Client: Which surface of the target does this nanobody cover?

Consultant: It covers a patch of helices and short connecting loops on an HTH cro/C1-type domain-containing protein from the Sinorhizobium/Ensifer group. Every structure and binding outcome here is computed, and none is measured.

Client: The target sequence is: MSRGSLKDNTAETDIRIGQRIRHFRQAQGLSQTDLASAVGVTFQQMQKYEKGTNRVSTSALILICKTLGITPNDVIGQFFEQEPASAASRLVEESAALKSTLAEIRRRIAA

The starting nanobody is: QVQLQESGGGLVQAGGSLRLSCAASGSTSGIIRWGWYRQAPGKQREFVAISVDDFIQYAGSVKGRFTISRDNAKNTVYLQMNSLEPEDTAVYYCNVVQGRVGYWGQGTQVTVSA

A model of the two together, with the target as the first chain:
């Protein structure tokens, strides 16, 4: 395995991207097969995307995001949250939205 | 909380048509994706169609024969299925996403006889 290649330099990024895709897929109650078929790839390809062992092209990411009804920022925004004031404001807003969603889910489960 | 009810399934001869409906009830504001999946006996569930904002996508096997549409006022998605083939026989499931969380219906049976 060569050091300094693009693959090596982006390996951790690919893993974290895959983890975000898996997160949203699971939250939607979709199996890897469900998502794979909607995107037009095999189950094995989707599994590799989620593990980060196969890189997701920009065009594949767009299609995955549209299929899941999320934005690319939901997946890759984590890599750009270094600006203190602006990032903090977005985190507060996003946290409030997530708390509201969780409260709705909890009300549904408790009923 | 979102409850989904599919309807419109049934028995139809090959070449026929059916229109499936999936009505959402309960706390339905913020539904952003409507989808149809199907599962034939002994097979894995497969994608049929999705509608997200202006984005619509179909499985290759149904493109040109099936049309997804929705009525936001009624919180209902439809699947118009034309030129049905025996291979379309399956339980059809509605799936929606609200607040990035997915919900599934109980399914409606579609049977296409030769």
């Amino acid at each position: 395995m060569s050091r300094g290649s693009l693959k090596d330099n982006t390996a951790e990024t690919d893993i974290r991207i895959g983890q975000r895709i898996r997160h949203f897929r699971q939250a939607q109650g979709l199996s890897q097969t469900d998502l794979a078929s909607a995107v037009g790839v095999t189950f094995q390809q989707m599994q590799k995307y989620e593990k980060g062992t196969n890189r997701v092209s920009t065009s594949a990411l767009i299609l995955i995001c549209k299929t899941l009804g999320i934005t690319p920022n939901d997946v890759i925004g984590q890599f750009f949250e270094q600006e203190p004031a602006s990032a903090a404001s977005r985190l507060v807003e996003e946290s409030a939205a997530l708390k509201s969603t969780l409260a709705e889910i909890r009300r549904r489960i408790a009923a | 909380q979102v409850q989904l009810q599919e309807s419109g399934g049934g028995l139809v001869q090959a070449g026929g048509s059916l229109r499936l409906s999936c009505a959402a009830s309960g706390s339905t504001s913020g539904i952003i994706r409507w989808g149809w999946y199907r599962q034939a006996p002994g097979k894995q569930r497969e994608f049929v169609a999705i509608s997200v904002d202006d984005f619509i996508q179909y499985a290759g096997s149904v493109k040109g024969r099936f049309t997804i549409s929705r009525d936001n006022a009624k919180n209902t998605v439809y699947l118009q299925m034309n030129s049905l083939e025996p291979e379309d026989t399956a339980v059809y499931y509605c799936n929606v996403v609200q607040g990035r969380v997915g919900y599934w219906g109980q399914g409606t049976q579609v049977t296409v006889s030769a």

How do they meet?

Consultant: Numbering sequentially along each chain, the binder's CDR1 and CDR2 lie along target Leu63 to Gly69, while CDR3 reaches target Phe24, Ala27, Gln28 and Asp74. The framework covers target Gly29 to Ala38.

Client: The first mutant takes binder arginine 33 to alanine and asparagine 95 to aspartate. Arg33 hydrogen-bonds to target Gln28 and the Thr67 backbone; Asn95 grazes target Gln28 and Leu30. What is the predicted consequence, in brief?

Consultant: A steep decline. No reliable pose emerges. Losing those bonds may hurt, as may the added negative charge.

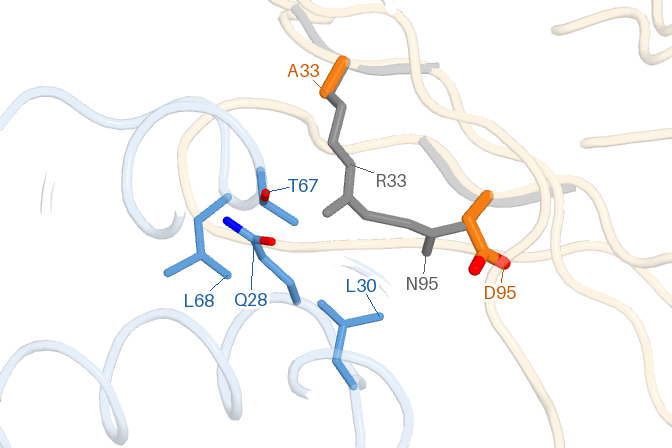
Arginine 33 to alanine and asparagine 95 to aspartate, overlaid on the earlier pose, with old side chains gray, new ones orange, and target Gln28, Leu30 and Thr67 blue. Throughout, dashed lines are the polar contacts of just the one model drawn; the text follows the consensus of the predictions, so the two can differ.

Client: Should glycine 102 to methionine with tyrosine 103 to glutamine go into affinity maturation? In CDR3, Gly102 bonds backbone to backbone with target Ala27; Tyr103 has no lasting contact.

Consultant: No; the pair is predicted to undermine binding badly. The mutant has no dependable placement, so contacts cannot show why.

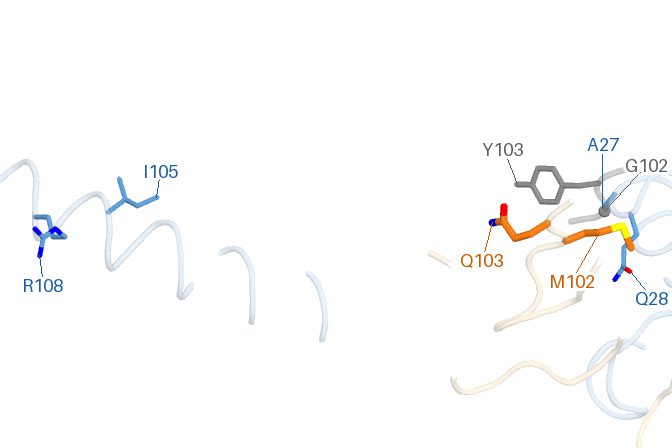
Glycine 102 to methionine and tyrosine 103 to glutamine, with target Ala27 and Gln28.

Client: Good or bad for binding: serine 27 to glycine with arginine 100 to glycine? Ser27 in CDR1 has no regular partner; Arg100 in CDR3 rests against target Phe24 and salt-bridges target Asp74.

Consultant: Neither, by prediction, so the start remains the working design. Gly100 only brushes the target, and binder Trp104 loses its bond to the target's Gly29 backbone. The contacts don't explain why this costs so little.

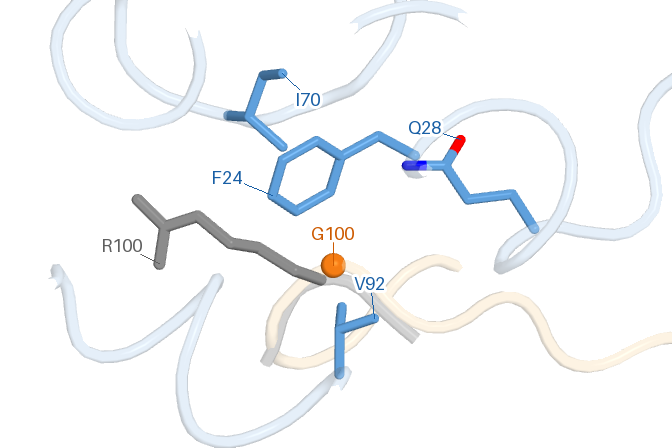
Arginine 100 to glycine near target Phe24, Gln28 and Ile70, with the old binder overlaid on the new pose.

Client: Will arginine 33 to leucine with glycine 102 to threonine engage the target more strongly? The old residues bond to target Gln28, Thr67 and Ala27.

Consultant: No, far less strongly, the prediction says. No convincing pose appears, perhaps because two hydrogen-bonding sites are disturbed at once.

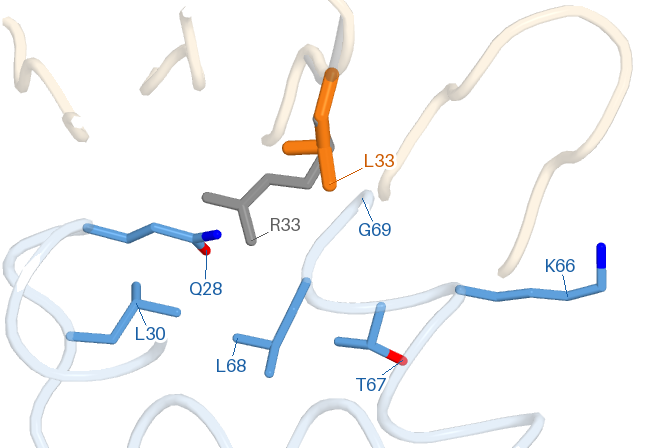
Arginine 33 to leucine, overlaid on the earlier pose near target Gln28 and Thr67.

Client: What is the expected outcome of isoleucine 50 to glutamine with valine 52 to tyrosine, both in CDR2? Ile50 leans on target Thr67; Val52 scarcely reaches target Lys66 and Gly69.

Consultant: Probably improved binding, and this becomes the working design. Gln50 keeps the Thr67 contact and adds a hydrogen bond to its hydroxyl-bearing side chain. Tyr52 lies against target Lys66 and Gly69 and bonds to the Ile70 backbone. Binder Arg33 trades its Gln28 bond for packing against target Thr67 and Gly69. Both mutations combine close fit with a polar bond, so either could be helping.

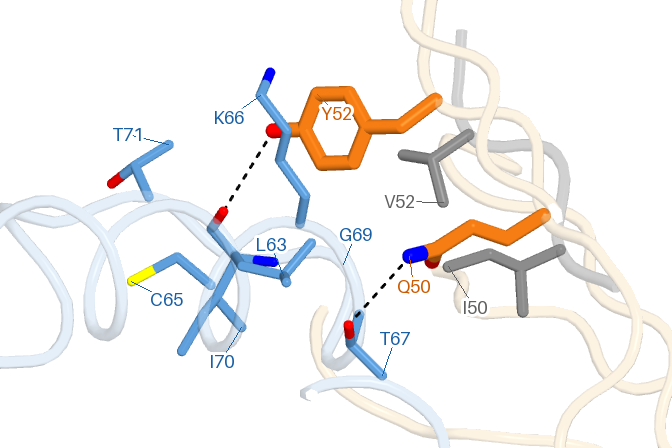
Isoleucine 50 to glutamine and valine 52 to tyrosine, with target Lys66, Thr67, Gly69 and Ile70.

Client: Sum up arginine 33 to tyrosine with tyrosine 52 to isoleucine. Arg33 now holds target Thr67 and Gly69, and Tyr52 spans target Lys66, Gly69 and Ile70.

Consultant: A large predicted decline. The pose becomes uncertain, plausibly because both mutations alter the grip around the same target loop.

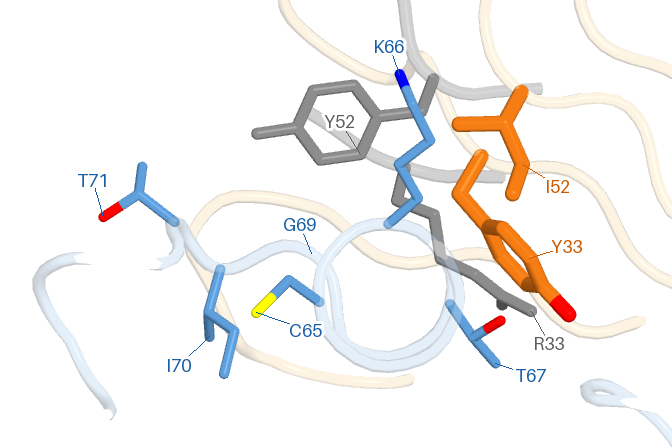
Arginine 33 to tyrosine and tyrosine 52 to isoleucine, with target Lys66, Thr67 and Gly69.

Client: Should isoleucine 32 to leucine with tyrosine 52 to asparagine go forward? Ile32 in CDR1 touches target Gly69, as does Tyr52, alongside its Lys66 and Ile70 contacts.

Consultant: No; modelled binding weakens. Leu32 only skims Gly69, and Asn52 hardly reaches Lys66. Asparagine seems too short to replace the ring and its backbone bond.

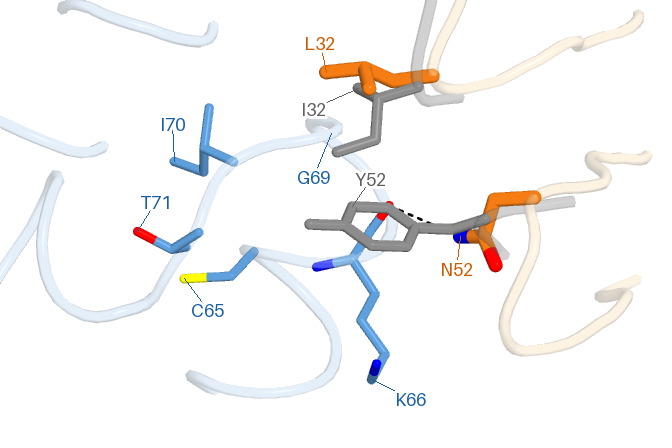
Isoleucine 32 to leucine and tyrosine 52 to asparagine, with target Lys66, Gly69 and Ile70.

Client: Good or bad: tyrosine 52 to phenylalanine with phenylalanine 55 to tryptophan? Tyr52 bonds to target Ile70; Phe55 in CDR2 sits against target Leu63 and Lys66.

Consultant: Bad, as predicted binding goes. Both new rings keep their packing partners, but the Ile70 bond disappears and binder Arg33 leaves target Gly69. The missing hydroxyl is a plausible cause, though it isn't isolated.

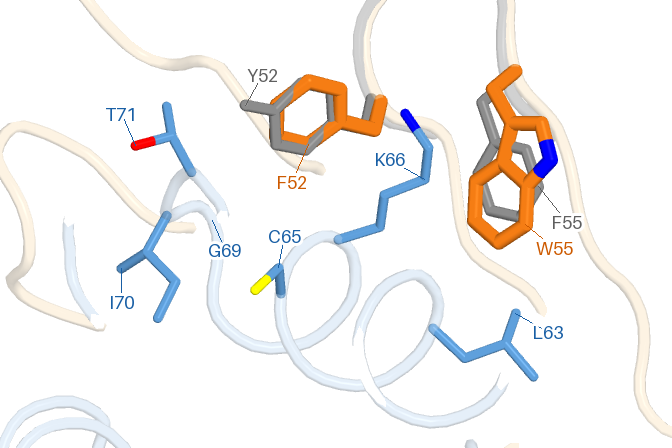
Tyrosine 52 to phenylalanine and phenylalanine 55 to tryptophan, with target Leu63, Lys66 and Ile70.

Client: Will tyrosine 52 to serine with arginine 100 to leucine bind more strongly? Tyr52 covers target Lys66, Gly69 and Ile70; Arg100 meets target Phe24, Gln28 and Asp74.

Consultant: No, much less strongly by prediction, with no trustworthy pose. Serine lacks tyrosine's reach and leucine cannot form a salt bridge, which may loosen two regions together.

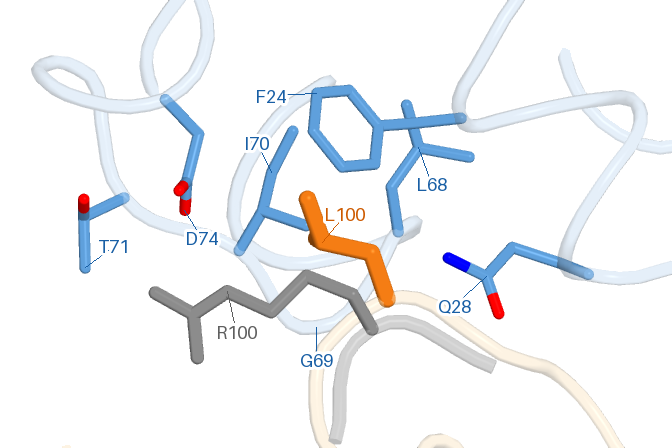
Arginine 100 to leucine, overlaid on the earlier pose near target Phe24, Gln28 and Asp74.

Client: What is expected from asparagine 95 to isoleucine with glycine 102 to aspartate? Asn95 grazes target Gln28; Gly102 makes backbone bonds with target Ala27 and Gln28.

Consultant: Probably greatly diminished binding. No clear pose forms. Aspartate may sit poorly near the target's backbone oxygens, but Ile95 could also be responsible.

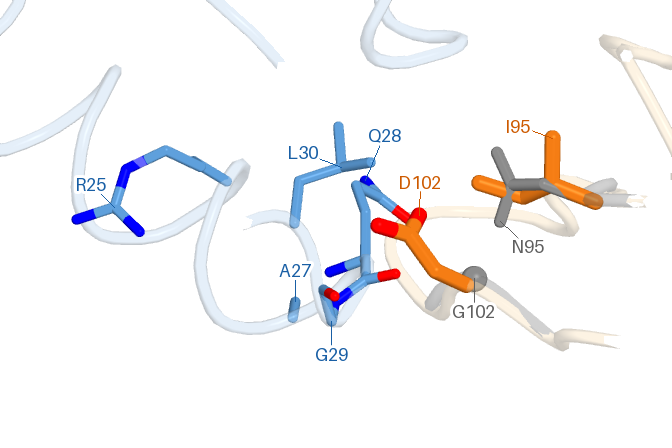
Asparagine 95 to isoleucine and glycine 102 to aspartate, overlaid on the earlier pose near target Ala27, Gln28 and Leu30.

Client: Give a short verdict on tyrosine 52 to isoleucine with phenylalanine 55 to tyrosine. The old rings share target Lys66, and between them reach Leu63, Gly69 and Ile70.

Consultant: A predicted decline. Tyr55 keeps its predecessor's contacts, but Ile52 retains only Lys66, and binder Trp104 loses a bond to target Gln28. Less coverage of the target's Gly69 loop likely contributes.

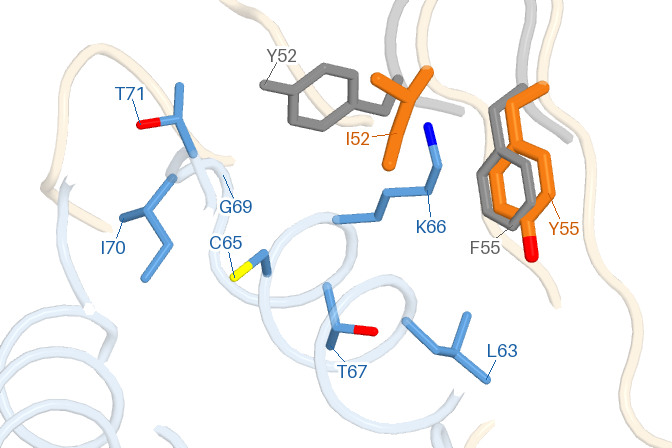
Tyrosine 52 to isoleucine and phenylalanine 55 to tyrosine, with target Leu63, Lys66 and Gly69.

Client: Should arginine 33 to phenylalanine with phenylalanine 55 to tryptophan go into maturation? Arg33 contacts target Thr67 and Gly69; Phe55 contacts target Leu63 and Lys66.

Consultant: Yes; the pair is predicted to boost binding and joins the working design. Phe33 gives up the backbone bond but spreads across target Lys66, Thr67 and Gly69. Trp55 touches only Lys66, and binder Ile32 and Val97 lose contacts. Aromatic packing at 33 may outweigh those losses, though neither mutation appears alone.

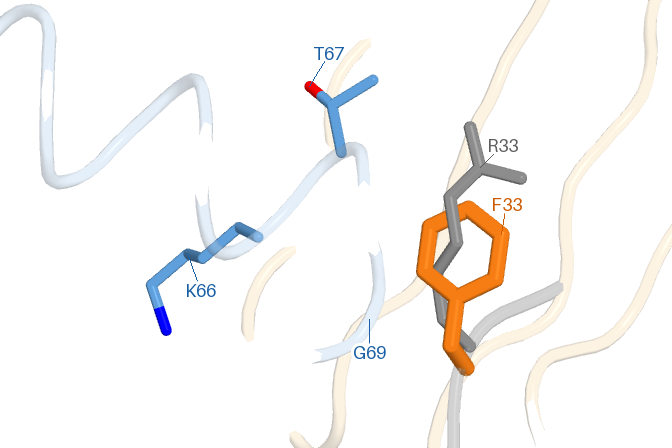
Arginine 33 to phenylalanine, with target Lys66, Thr67 and Gly69.

Client: Good or bad: tryptophan 55 to phenylalanine with glutamine 57 to glutamate? Trp55 rests on target Lys66; Gln57, also in CDR2, bonds to the target's Ala38 backbone.

Consultant: Very bad, in the prediction, leaving no settled pose. Glutamate cannot donate a hydrogen bond to a backbone oxygen as glutamine can, and the smaller ring may matter too.

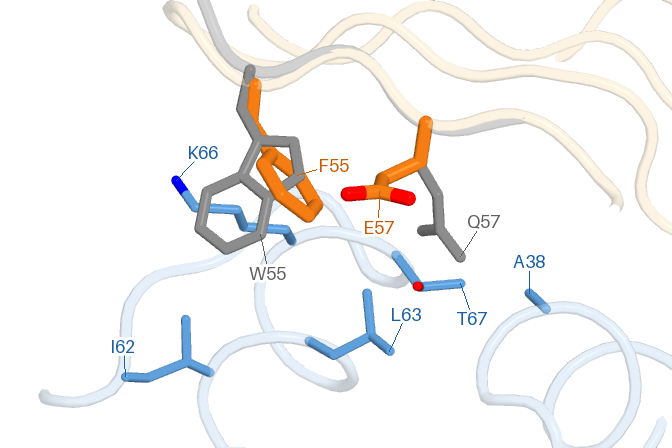
Tryptophan 55 to phenylalanine and glutamine 57 to glutamate, overlaid on the earlier pose near target Ala38, Leu63 and Lys66.

Client: Will phenylalanine 33 to tyrosine with glycine 102 to arginine engage more strongly? Phe33 covers target Lys66, Thr67 and Gly69; Gly102 bonds to target Ala27.

Consultant: Yes, more strongly as modelled, making this the working design. Arg102 gives up Ala27, lies along target Gln28 and Leu30, and bonds to Gln28 and the Thr67 backbone. Tyr33 keeps Lys66 and Thr67. Binder Tyr37 gains a bond to target Asp34, while Tyr52 and Gln57 lose theirs to target Ile70 and Ala38. Arginine's length and hydrogen-bond donors plausibly bridge the patch as methionine, threonine and aspartate cannot, although Tyr33 may share the credit.

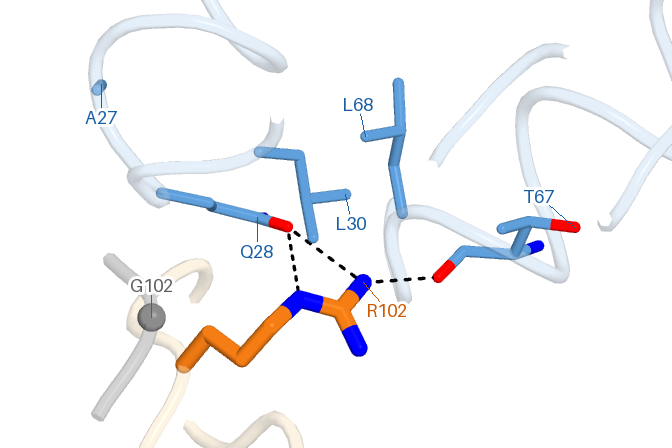
Glycine 102 to arginine, with target Gln28, Leu30 and Thr67.

Client: What is expected from glutamine 50 to proline with glutamine 57 to asparagine? Gln50 bonds to target Thr67; Gln57 now leans on target Leu63.

Consultant: Probably diminished binding. Pro50 touches Thr67 without bonding, while Asn57 bonds to target Ala38 and Thr67. The pose shifts, moving binder Tyr33 toward target Leu68 and Gly69. Proline's rigidity may distort the fit despite the new bonds.

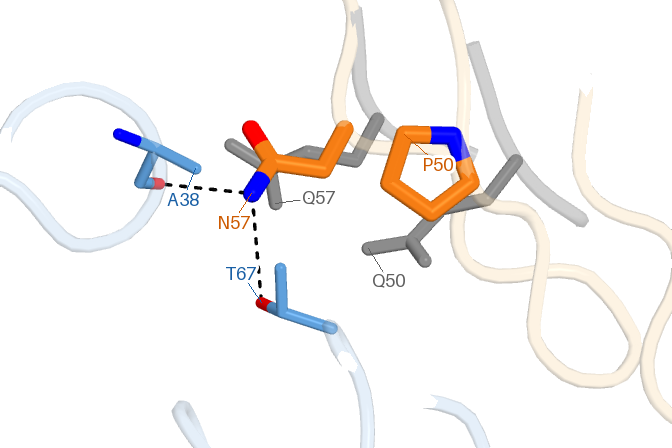
Glutamine 50 to proline and glutamine 57 to asparagine near target Ala38 and Thr67, with the old binder overlaid on the new pose.

Client: Briefly, what follows from tyrosine 33 to leucine with arginine 100 to threonine? Tyr33 touches target Lys66 and Thr67; Arg100 engages target Phe24, Gln28, Ile70 and Asp74.

Consultant: A decline in computed binding. Leu33 keeps only Thr67, and Thr100 merely brushes Gln28. Since glycine at 100 is tolerated in an earlier mutant, the lost ring may matter as much as the salt bridge.

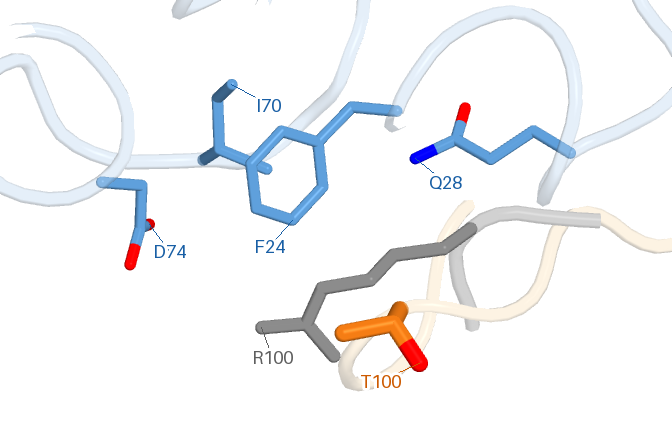
Arginine 100 to threonine, with target Phe24, Gln28, Ile70 and Asp74.

Client: Should tyrosine 33 to methionine with tyrosine 52 to alanine go forward? Together those rings cover target Lys66, Thr67 and Gly69.

Consultant: No; predicted binding falls sharply. No credible pose remains, probably because removing both rings strips away too much packing.

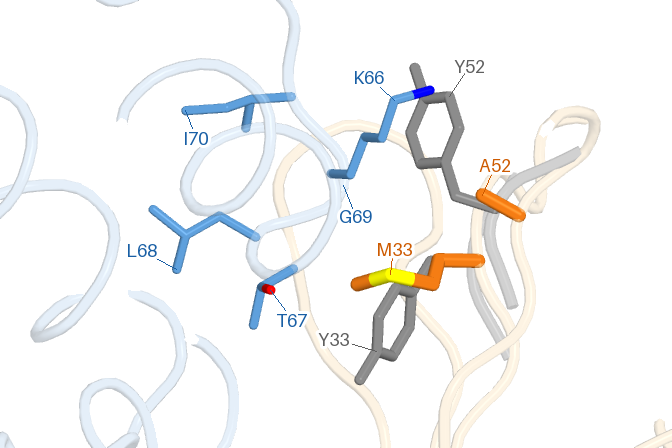
Tyrosine 33 to methionine and tyrosine 52 to alanine, overlaid on the earlier pose near target Lys66, Thr67 and Gly69.

Client: Which design is best overall?

Consultant: The working design carrying Tyr33, Gln50, Tyr52, Trp55 and Arg102. Its predicted binding is far better than the start's, and its interface is modelled with confidence. Its sequence is: QVQLQESGGGLVQAGGSLRLSCAASGSTSGIIYWGWYRQAPGKQREFVAQSYDDWIQYAGSVKGRFTISRDNAKNTVYLQMNSLEPEDTAVYYCNVVQGRVRYWGQGTQVTVSA

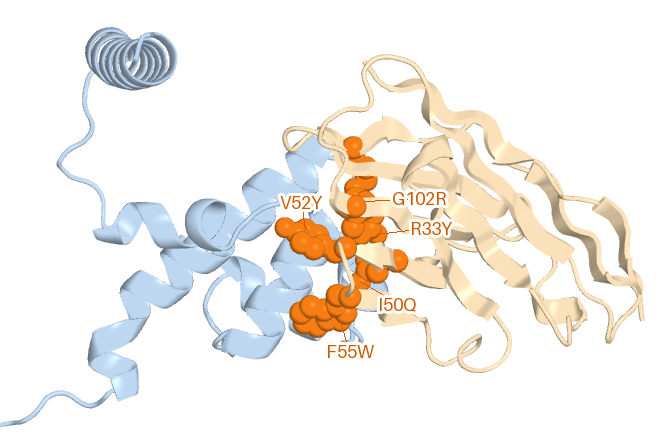
The final complex, with the target pale blue, the binder pale orange, and side chains that differ from the start as orange spheres.

Client: What does this target want from a binder?

Consultant: The predictions favor aromatic side chains at binder positions 33, 52 and 55 around target Lys66, especially tyrosine at 52, with glutamine at 50 bonding to target Thr67. They favor a long hydrogen-bond donor at 102, linking target Gln28 and Thr67. Binder Arg100 and Arg45 pair with target Asp74 and Asp34, though Arg100 is not always essential. The framework rings Tyr37, Phe47 and Trp104, never mutated here, cover target Asp34, Ser37, Ala38 and Leu30.

The predictions disfavor mutants with small or aliphatic residues at 33 or 52, proline at 50, or acidic residues at 57, 95 or 102. All the mutations come in pairs, so each preference is an inference, and context matters: Tyr33 appears both in a severe predicted loss and in the best design.